Target, a DUF433 domain-containing protein from Tardiphaga sp.: MTSVVVRNPEVLGGRPVFRGTRVPVEVLFENLEHGMSIDEIIESYPGLCREDVIACLEEASGSLKAAAL

Starting binder, a 94-residue minibinder: GKSRAERIAEALKDPIAAAFFKLIIRAFAKFYNRFKEEDPDLSPEEIAKKVLKEAKEFVKNNPNKEISEEDPEKLLYILLYLGYLLIVAIIKDQ

The target surface considered here is mostly helical. One stretch runs from V25 to E33 and mixes greasy residues (V25, F29, L32) with acidic ones (E26, E33). A second runs from R50 through L57, A60 and L64 to A68, and is rich in small and greasy side chains. Around these lie I38 and D39, the G35–S37 loop, and loop residues near the start of the chain, including M1, T2, V5, R7 and P16. The chain ends at L69.

All structures and all verdicts on binding below come from computation; nothing here has been measured. The starting binder has no trustworthy placement on the target, so its contacts can't be read. Each candidate is compared with the running best, which at first is the starting binder.

## Candidate 1: D14→L + F20→L

D14 lies in the loop after the binder's first helix, and F20 is on helix 2. The edits swap an acid for a greasy side chain and an aromatic ring for a smaller aliphatic one. What the old residues touch is unknown.

Relative to the running best, D14→L + F20→L is predicted to disfavor complex formation with the target. The starting binder stays. The new model isn't placed reliably either, so neither the cause nor the edit responsible can be identified.

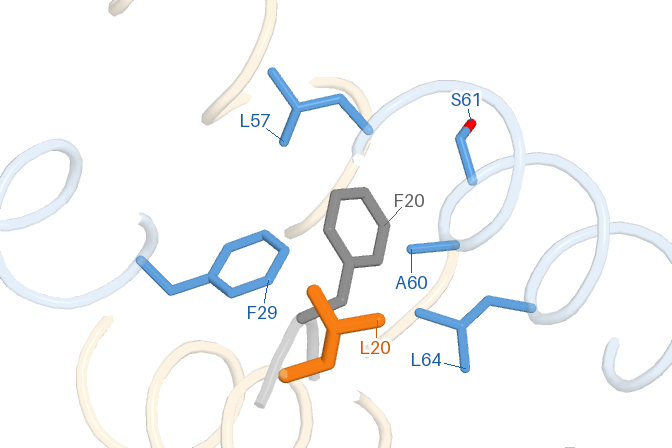
Close-up of F20→L, with the old side chain gray, the new one orange, and target residues F29, L57, A60, S61 and L64 blue. Only one of the repeated predictions is pictured each time, with dashes for its possible hydrogen bonds; a bond that most other predictions lack is treated as absent in the text.

## Candidate 2: I16→W + A27→K

Both positions are on helix 2. I16 becomes a much larger aromatic, and the small A27 becomes a long, positively charged lysine. The contacts of the old pair are still unknown.

The I16→W + A27→K candidate's predicted binding to the target underperforms the running best, and the edits are dropped. Both add considerable bulk, which may be hard to accommodate, but without a dependable pose this is only a guess, and the two effects can't be separated.

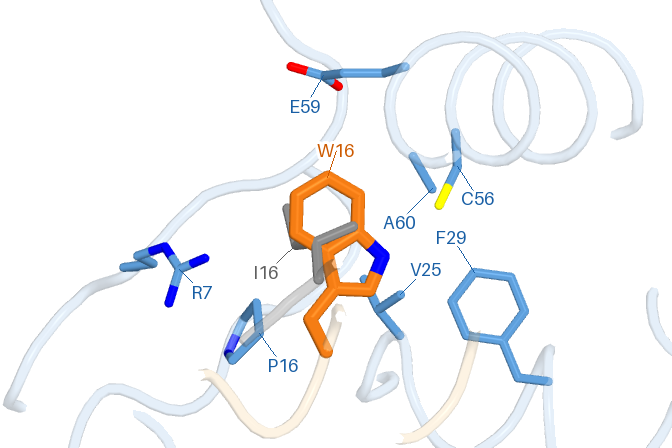
Close-up of I16→W, with target residues R7, P16, V25, F29, C56, E59 and A60 drawn.

## Candidate 3: L23→E

L23 is further along helix 2. The edit replaces a greasy side chain with a negatively charged one. No contacts can be assigned to L23 yet.

Predicted binding to the target under L23→E is impaired, so L23 stays. The new pose is no clearer than the old. A plausible reason is the loss of a greasy side chain.

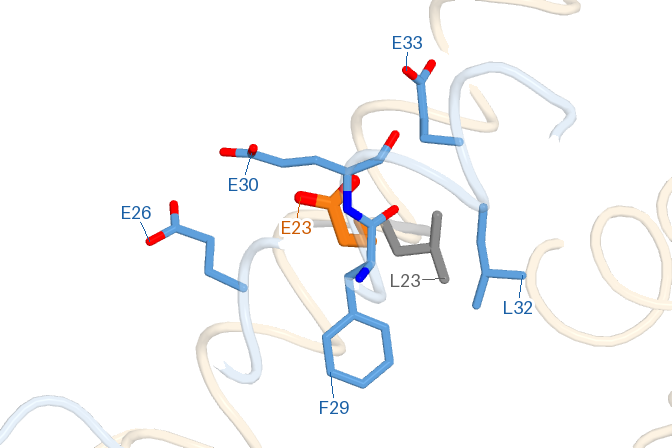
Close-up of L23→E, with target residues E26, F29, E30, L32 and E33 drawn.

## Candidate 4: L23→R

This edit is at the same helix 2 position, again starting from leucine with unknown contacts, but the new side chain is long and positively charged.

The L23→R candidate's engagement with the target likely fades, according to the model, and L23 is kept. Again no contacts can be read. Since both charges at this position are predicted to do worse, the shared loss of greasy character is a likelier explanation than the sign of the charge.

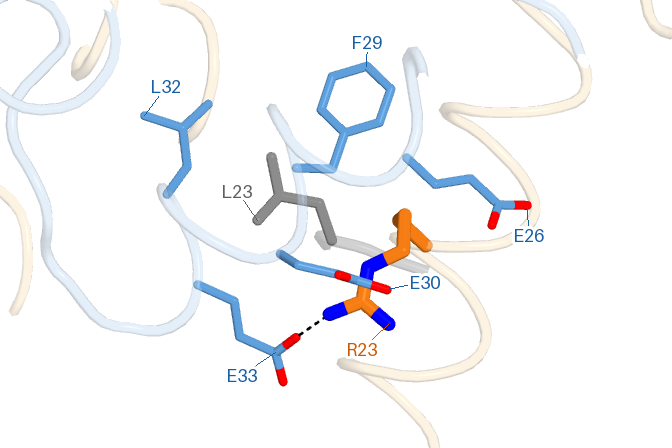
Close-up of L23→R, with target residues E26, F29, E30, L32 and E33 drawn.

## Candidate 5: N64→E

N64 sits in the loop between helices 3 and 4. The edit turns a neutral polar side chain into an acidic one. Whether N64 meets the target is unknown.

I'd call N64→E a predicted winner for binding the target, and it becomes the running best. The model now has a credible pose, yet E64 itself keeps no lasting contact with the target. The contacts therefore don't explain the gain.

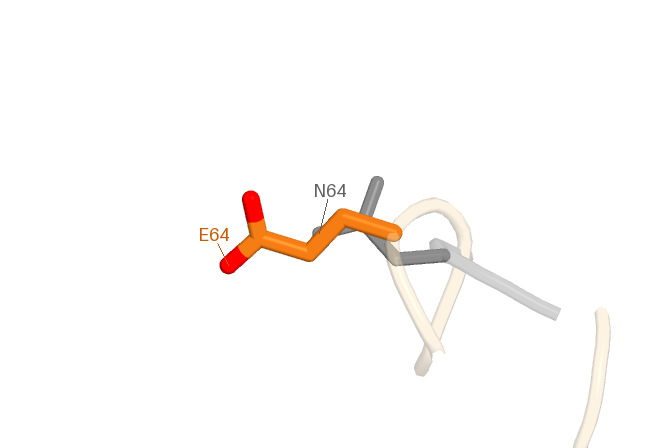
Close-up of N64→E; no target residue is near enough to be drawn.

## Candidate 6: I16→V + I67→L

With a usable pose, contacts can be described. On helix 2, I16 packs against the target's V5, P16, V25 and F29. In the loop before helix 4, I67 packs against its L57 and E58. Both edits keep the side chains greasy; valine is slightly smaller than isoleucine.

After I16→V + I67→L, the binder is expected to show a gain in affinity over the running best, and both edits carry forward. V16 keeps P16 and V25, while L67 keeps both of its partners. Elsewhere, the binder's P72 gains S37, but its R26 loses a salt bridge with E33. This mixed tally doesn't explain the gain, nor does it show which edit matters.

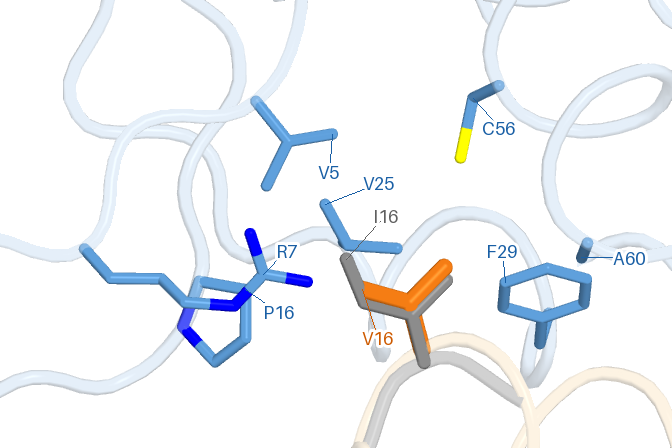
Close-up of I16→V, with target residues V5, R7, P16, V25, F29, C56 and A60 drawn.

## Candidate 7: R4→M

R4, on helix 1, reaches the end of the target chain. Its side chain hydrogen-bonds to the backbone of A68 and packs on A68 and L69. Methionine is also long, but uncharged.

Relative to the running best, R4→M is predicted to strongly disfavor complex formation with the target, so R4 stays. The pose is no longer reliable. Methionine can't replace arginine's charged, hydrogen-bonding end, which probably contributes to the loss.

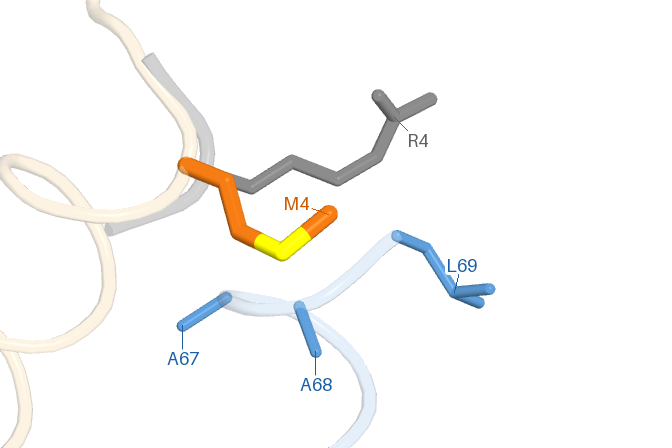
Close-up of R4→M, with target residues A67, A68 and L69 drawn.

## Candidate 8: D14→N

In the running best, the loop residue D14 forms a salt bridge with the target's R7. Asparagine is nearly the same size but carries no charge.

The D14→N candidate's predicted binding falls far short of the running best, and D14 is retained. No dependable contacts remain to compare. With size almost unchanged, the missing negative charge is the likely problem.

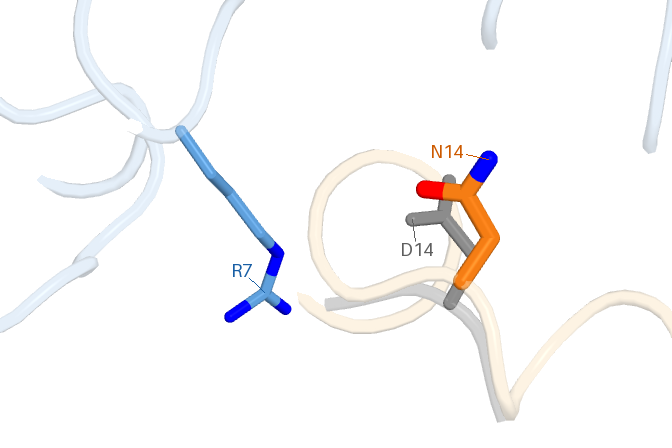
Close-up of D14→N, with target residue R7 drawn.

## Candidate 9: P15→F + F21→I

P15, at the start of helix 2, makes only slight contact with the target's P16. F21, on the same helix, packs on L64. One edit adds an aromatic ring and the other removes one.

Predicted binding to the target under P15→F + F21→I is badly impaired, and neither edit is kept. The pose is lost. Extra bulk at 15 or a smaller side chain at 21 could be to blame, but this pair can't say which.

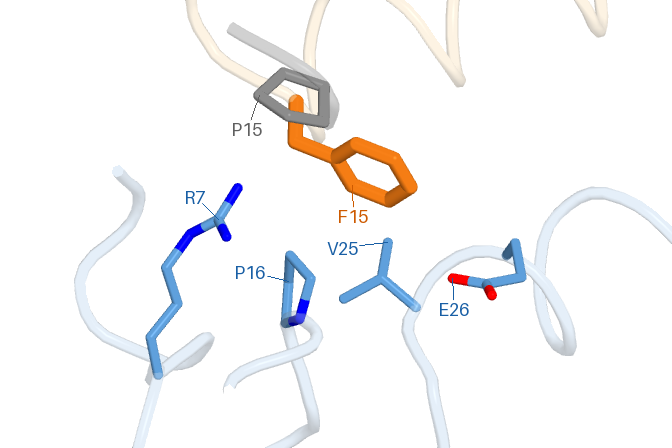
Close-up of P15→F, with target residues R7, P16, V25 and E26 drawn.

## Candidate 10: F20→L

F20 now has a readable role: it packs on the target's F29, L57, A60, S61 and L64. This edit tests leucine there without a change at D14.

The F20→L candidate's engagement with the target likely intensifies, and by a large margin in the predictions. It is the new running best. L20 keeps F29, A60 and S61. D14 trades its R7 salt bridge for packing on M1 and a hydrogen bond to M1's backbone, while V16 exchanges P16 for T2. The smaller leucine may fit better beside small residues such as A60 and S61, even with fewer contacts of its own.

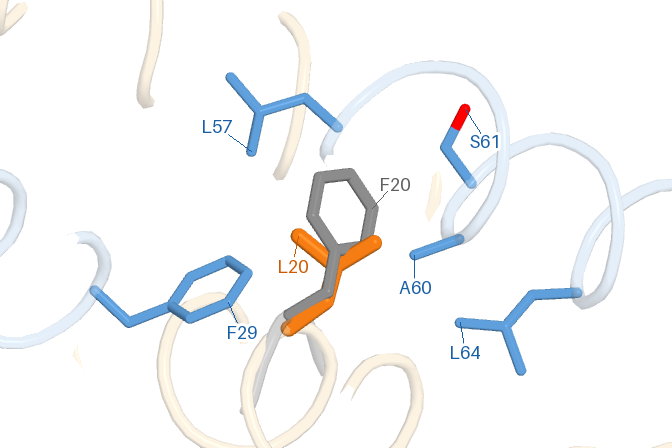
Close-up of F20→L on the later background, with target residues F29, L57, A60, S61 and L64 drawn.

## Candidate 11: P15→I

P15 now packs on the target's M1 and P16. Isoleucine is greasy too, but somewhat larger.

I'd call P15→I a clear predicted loser for binding the target, and proline stays. The pose is no longer trustworthy. As both residues are greasy, added size is a more likely cause than polarity.

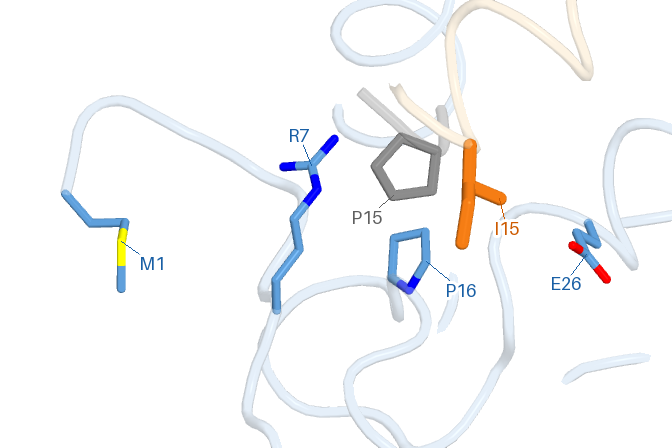
Close-up of P15→I, with target residues M1, R7, P16 and E26 drawn.

## Candidate 12: L75→M

L75, on helix 4, packs on the target's L32 and I38. Methionine keeps the greasy character in a longer, unbranched side chain.

After L75→M, the binder is expected to show a large loss in affinity relative to the running best, so L75 remains. M75 keeps L32 but loses I38. Nearby, L67 loses E58, E70 loses its packing on D39, and P72 loses M36. Leucine's shape probably suits this spot better.

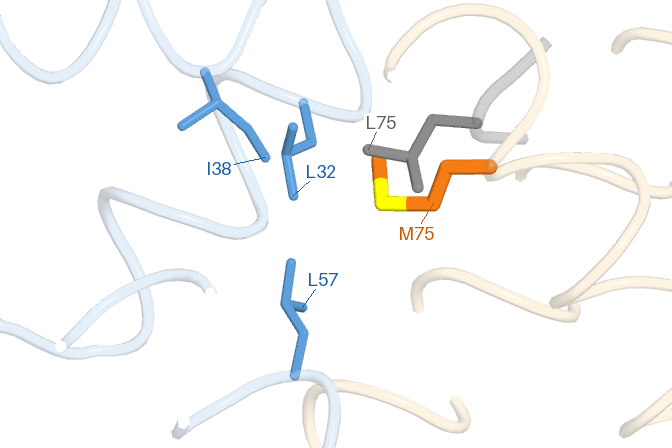
Close-up of L75→M, with target residues L32, I38 and L57 drawn.

## Candidate 13: K65→I

K65 is in the loop before helix 4 and has no lasting contact with the target. The edit replaces its positive charge with a greasy side chain.

Relative to the running best, K65→I is predicted to strongly disfavor complex formation with the target, and it is set aside. I65 makes no lasting contact either. D14 returns to its salt bridge with R7 but gives up M1, and V16 loses T2. These shifts don't reveal why an edit away from the interface costs so much.

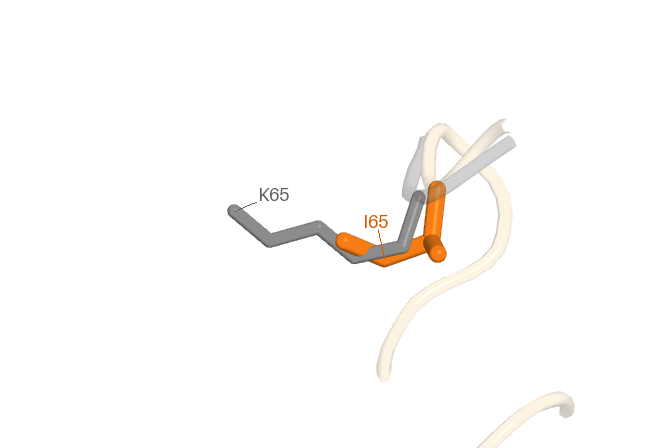
Close-up of K65→I; no target residue is near enough to be drawn.

## Candidate 14: E66→I

Next along the same loop, E66 also lacks a lasting target contact. Here an acid gives way to a greasy side chain.

The E66→I candidate's predicted binding to the target is far below that of the running best, and E66 is restored. The pose becomes unreliable, and E66's earlier contacts offer no explanation.

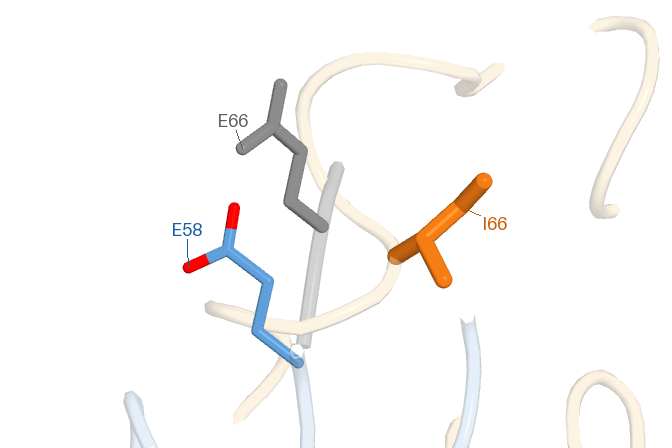
Close-up of E66→I, with target residue E58 drawn.

## Candidate 15: A19→L + F58→Y

A19, on helix 2, packs on the target's F29. F58, on helix 3, has no lasting target contact. The first edit enlarges a greasy side chain; the second adds a hydroxyl to an aromatic ring.

Predicted binding to the target under A19→L + F58→Y is improved, and both edits carry forward. L19 now packs on V25, E26 and F29, while Y58 still has no lasting contact. In the binder's loop, S68 loses I54, and E70 loses its packing on D39 and its hydrogen bond to D39's backbone. The larger side chain at 19 may help by covering more of the target, though the pair leaves its share unproven.

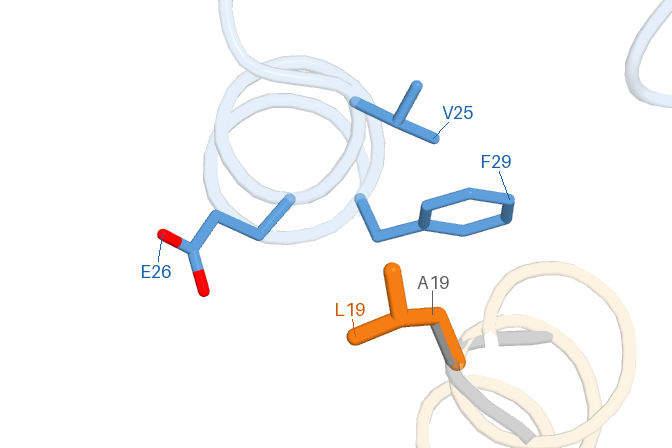
Close-up of A19→L, with target residues V25, E26 and F29 drawn.

## Candidate 16: E70→I

E70, in the loop before helix 4, now sits near the target's D39, which is also negatively charged. Isoleucine would remove that like-charge pairing.

The E70→I candidate's engagement with the target likely fades, with a large predicted drop, so E70 stays. I70 makes only slight contact with S37, I38, D39 and R50, and L75 shifts from I38 to L32. Removing the repulsion evidently isn't enough; a greasy side chain may be a poor match for charged D39 and R50.

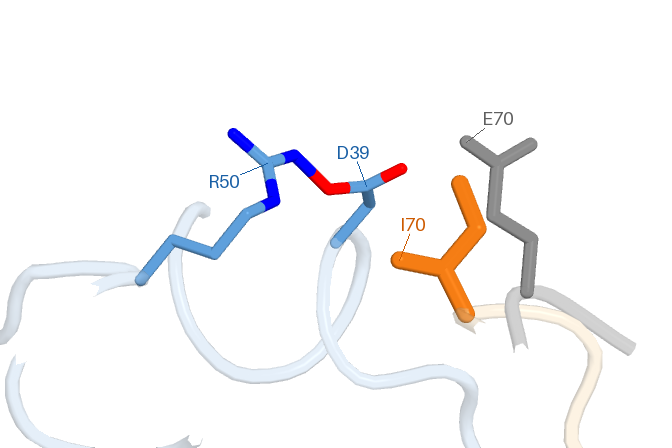
Close-up of E70→I, with target residues D39 and R50 drawn.

## The overall best

The best design is candidate 15, which carries N64→E, I16→V, I67→L, F20→L, A19→L and F58→Y. It is predicted to bind far better than the starting binder, with a confidently modelled interface.

Final binder: GKSRAERIAEALKDPVAALLFKLIIRAFAKFYNRFKEEDPDLSPEEIAKKVLKEAKEYVKNNPEKELSEEDPEKLLYILLYLGYLLIVAIIKDQ

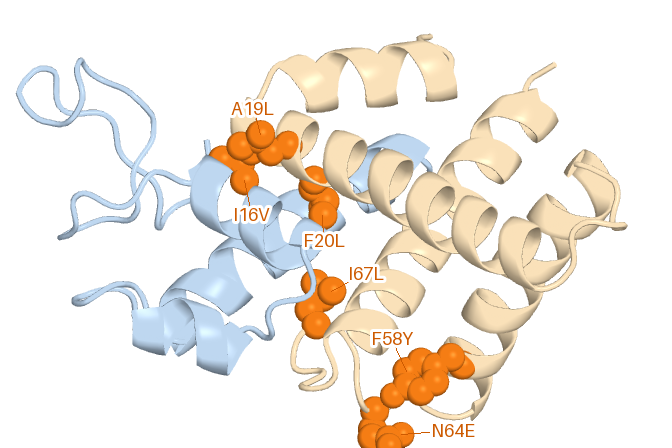
The whole complex, with the target pale blue, the binder pale orange, and side chains that differ from the start shown as orange spheres.

## What this target wants from a binder

The predictions favor a greasy helix 2 against the target's two main helices. Leucine at 20 has the clearest support, gaining strongly as a single edit beside F29, A60 and S61. L23 packs on F29, L32 and E33 in the final model, and either charge there is predicted to hurt. Valine at 16 and leucine at 19 also look suitable, but each arrived with another edit. Tryptophan at 16 fared poorly, also in a pair.

At the edges, polar groups matter. The predictions favor arginine at 4, which reaches the target's chain end, and aspartate at 14, which can engage R7 or M1. Neutral replacements at both lose heavily. Proline at 15 is best left alone: isoleucine fails by itself, and phenylalanine fails as part of a pair.

On helix 4, leucine at 75 suits I38 better than methionine does. In the loop before it, leucine at 67 packs on L57 and E58, though its benefit isn't isolated. Isoleucine should be avoided at 65, 66 and 70, where the predictions favor the original charged residues. At 65 and 66, as with the helpful glutamate at 64, direct contacts don't explain why.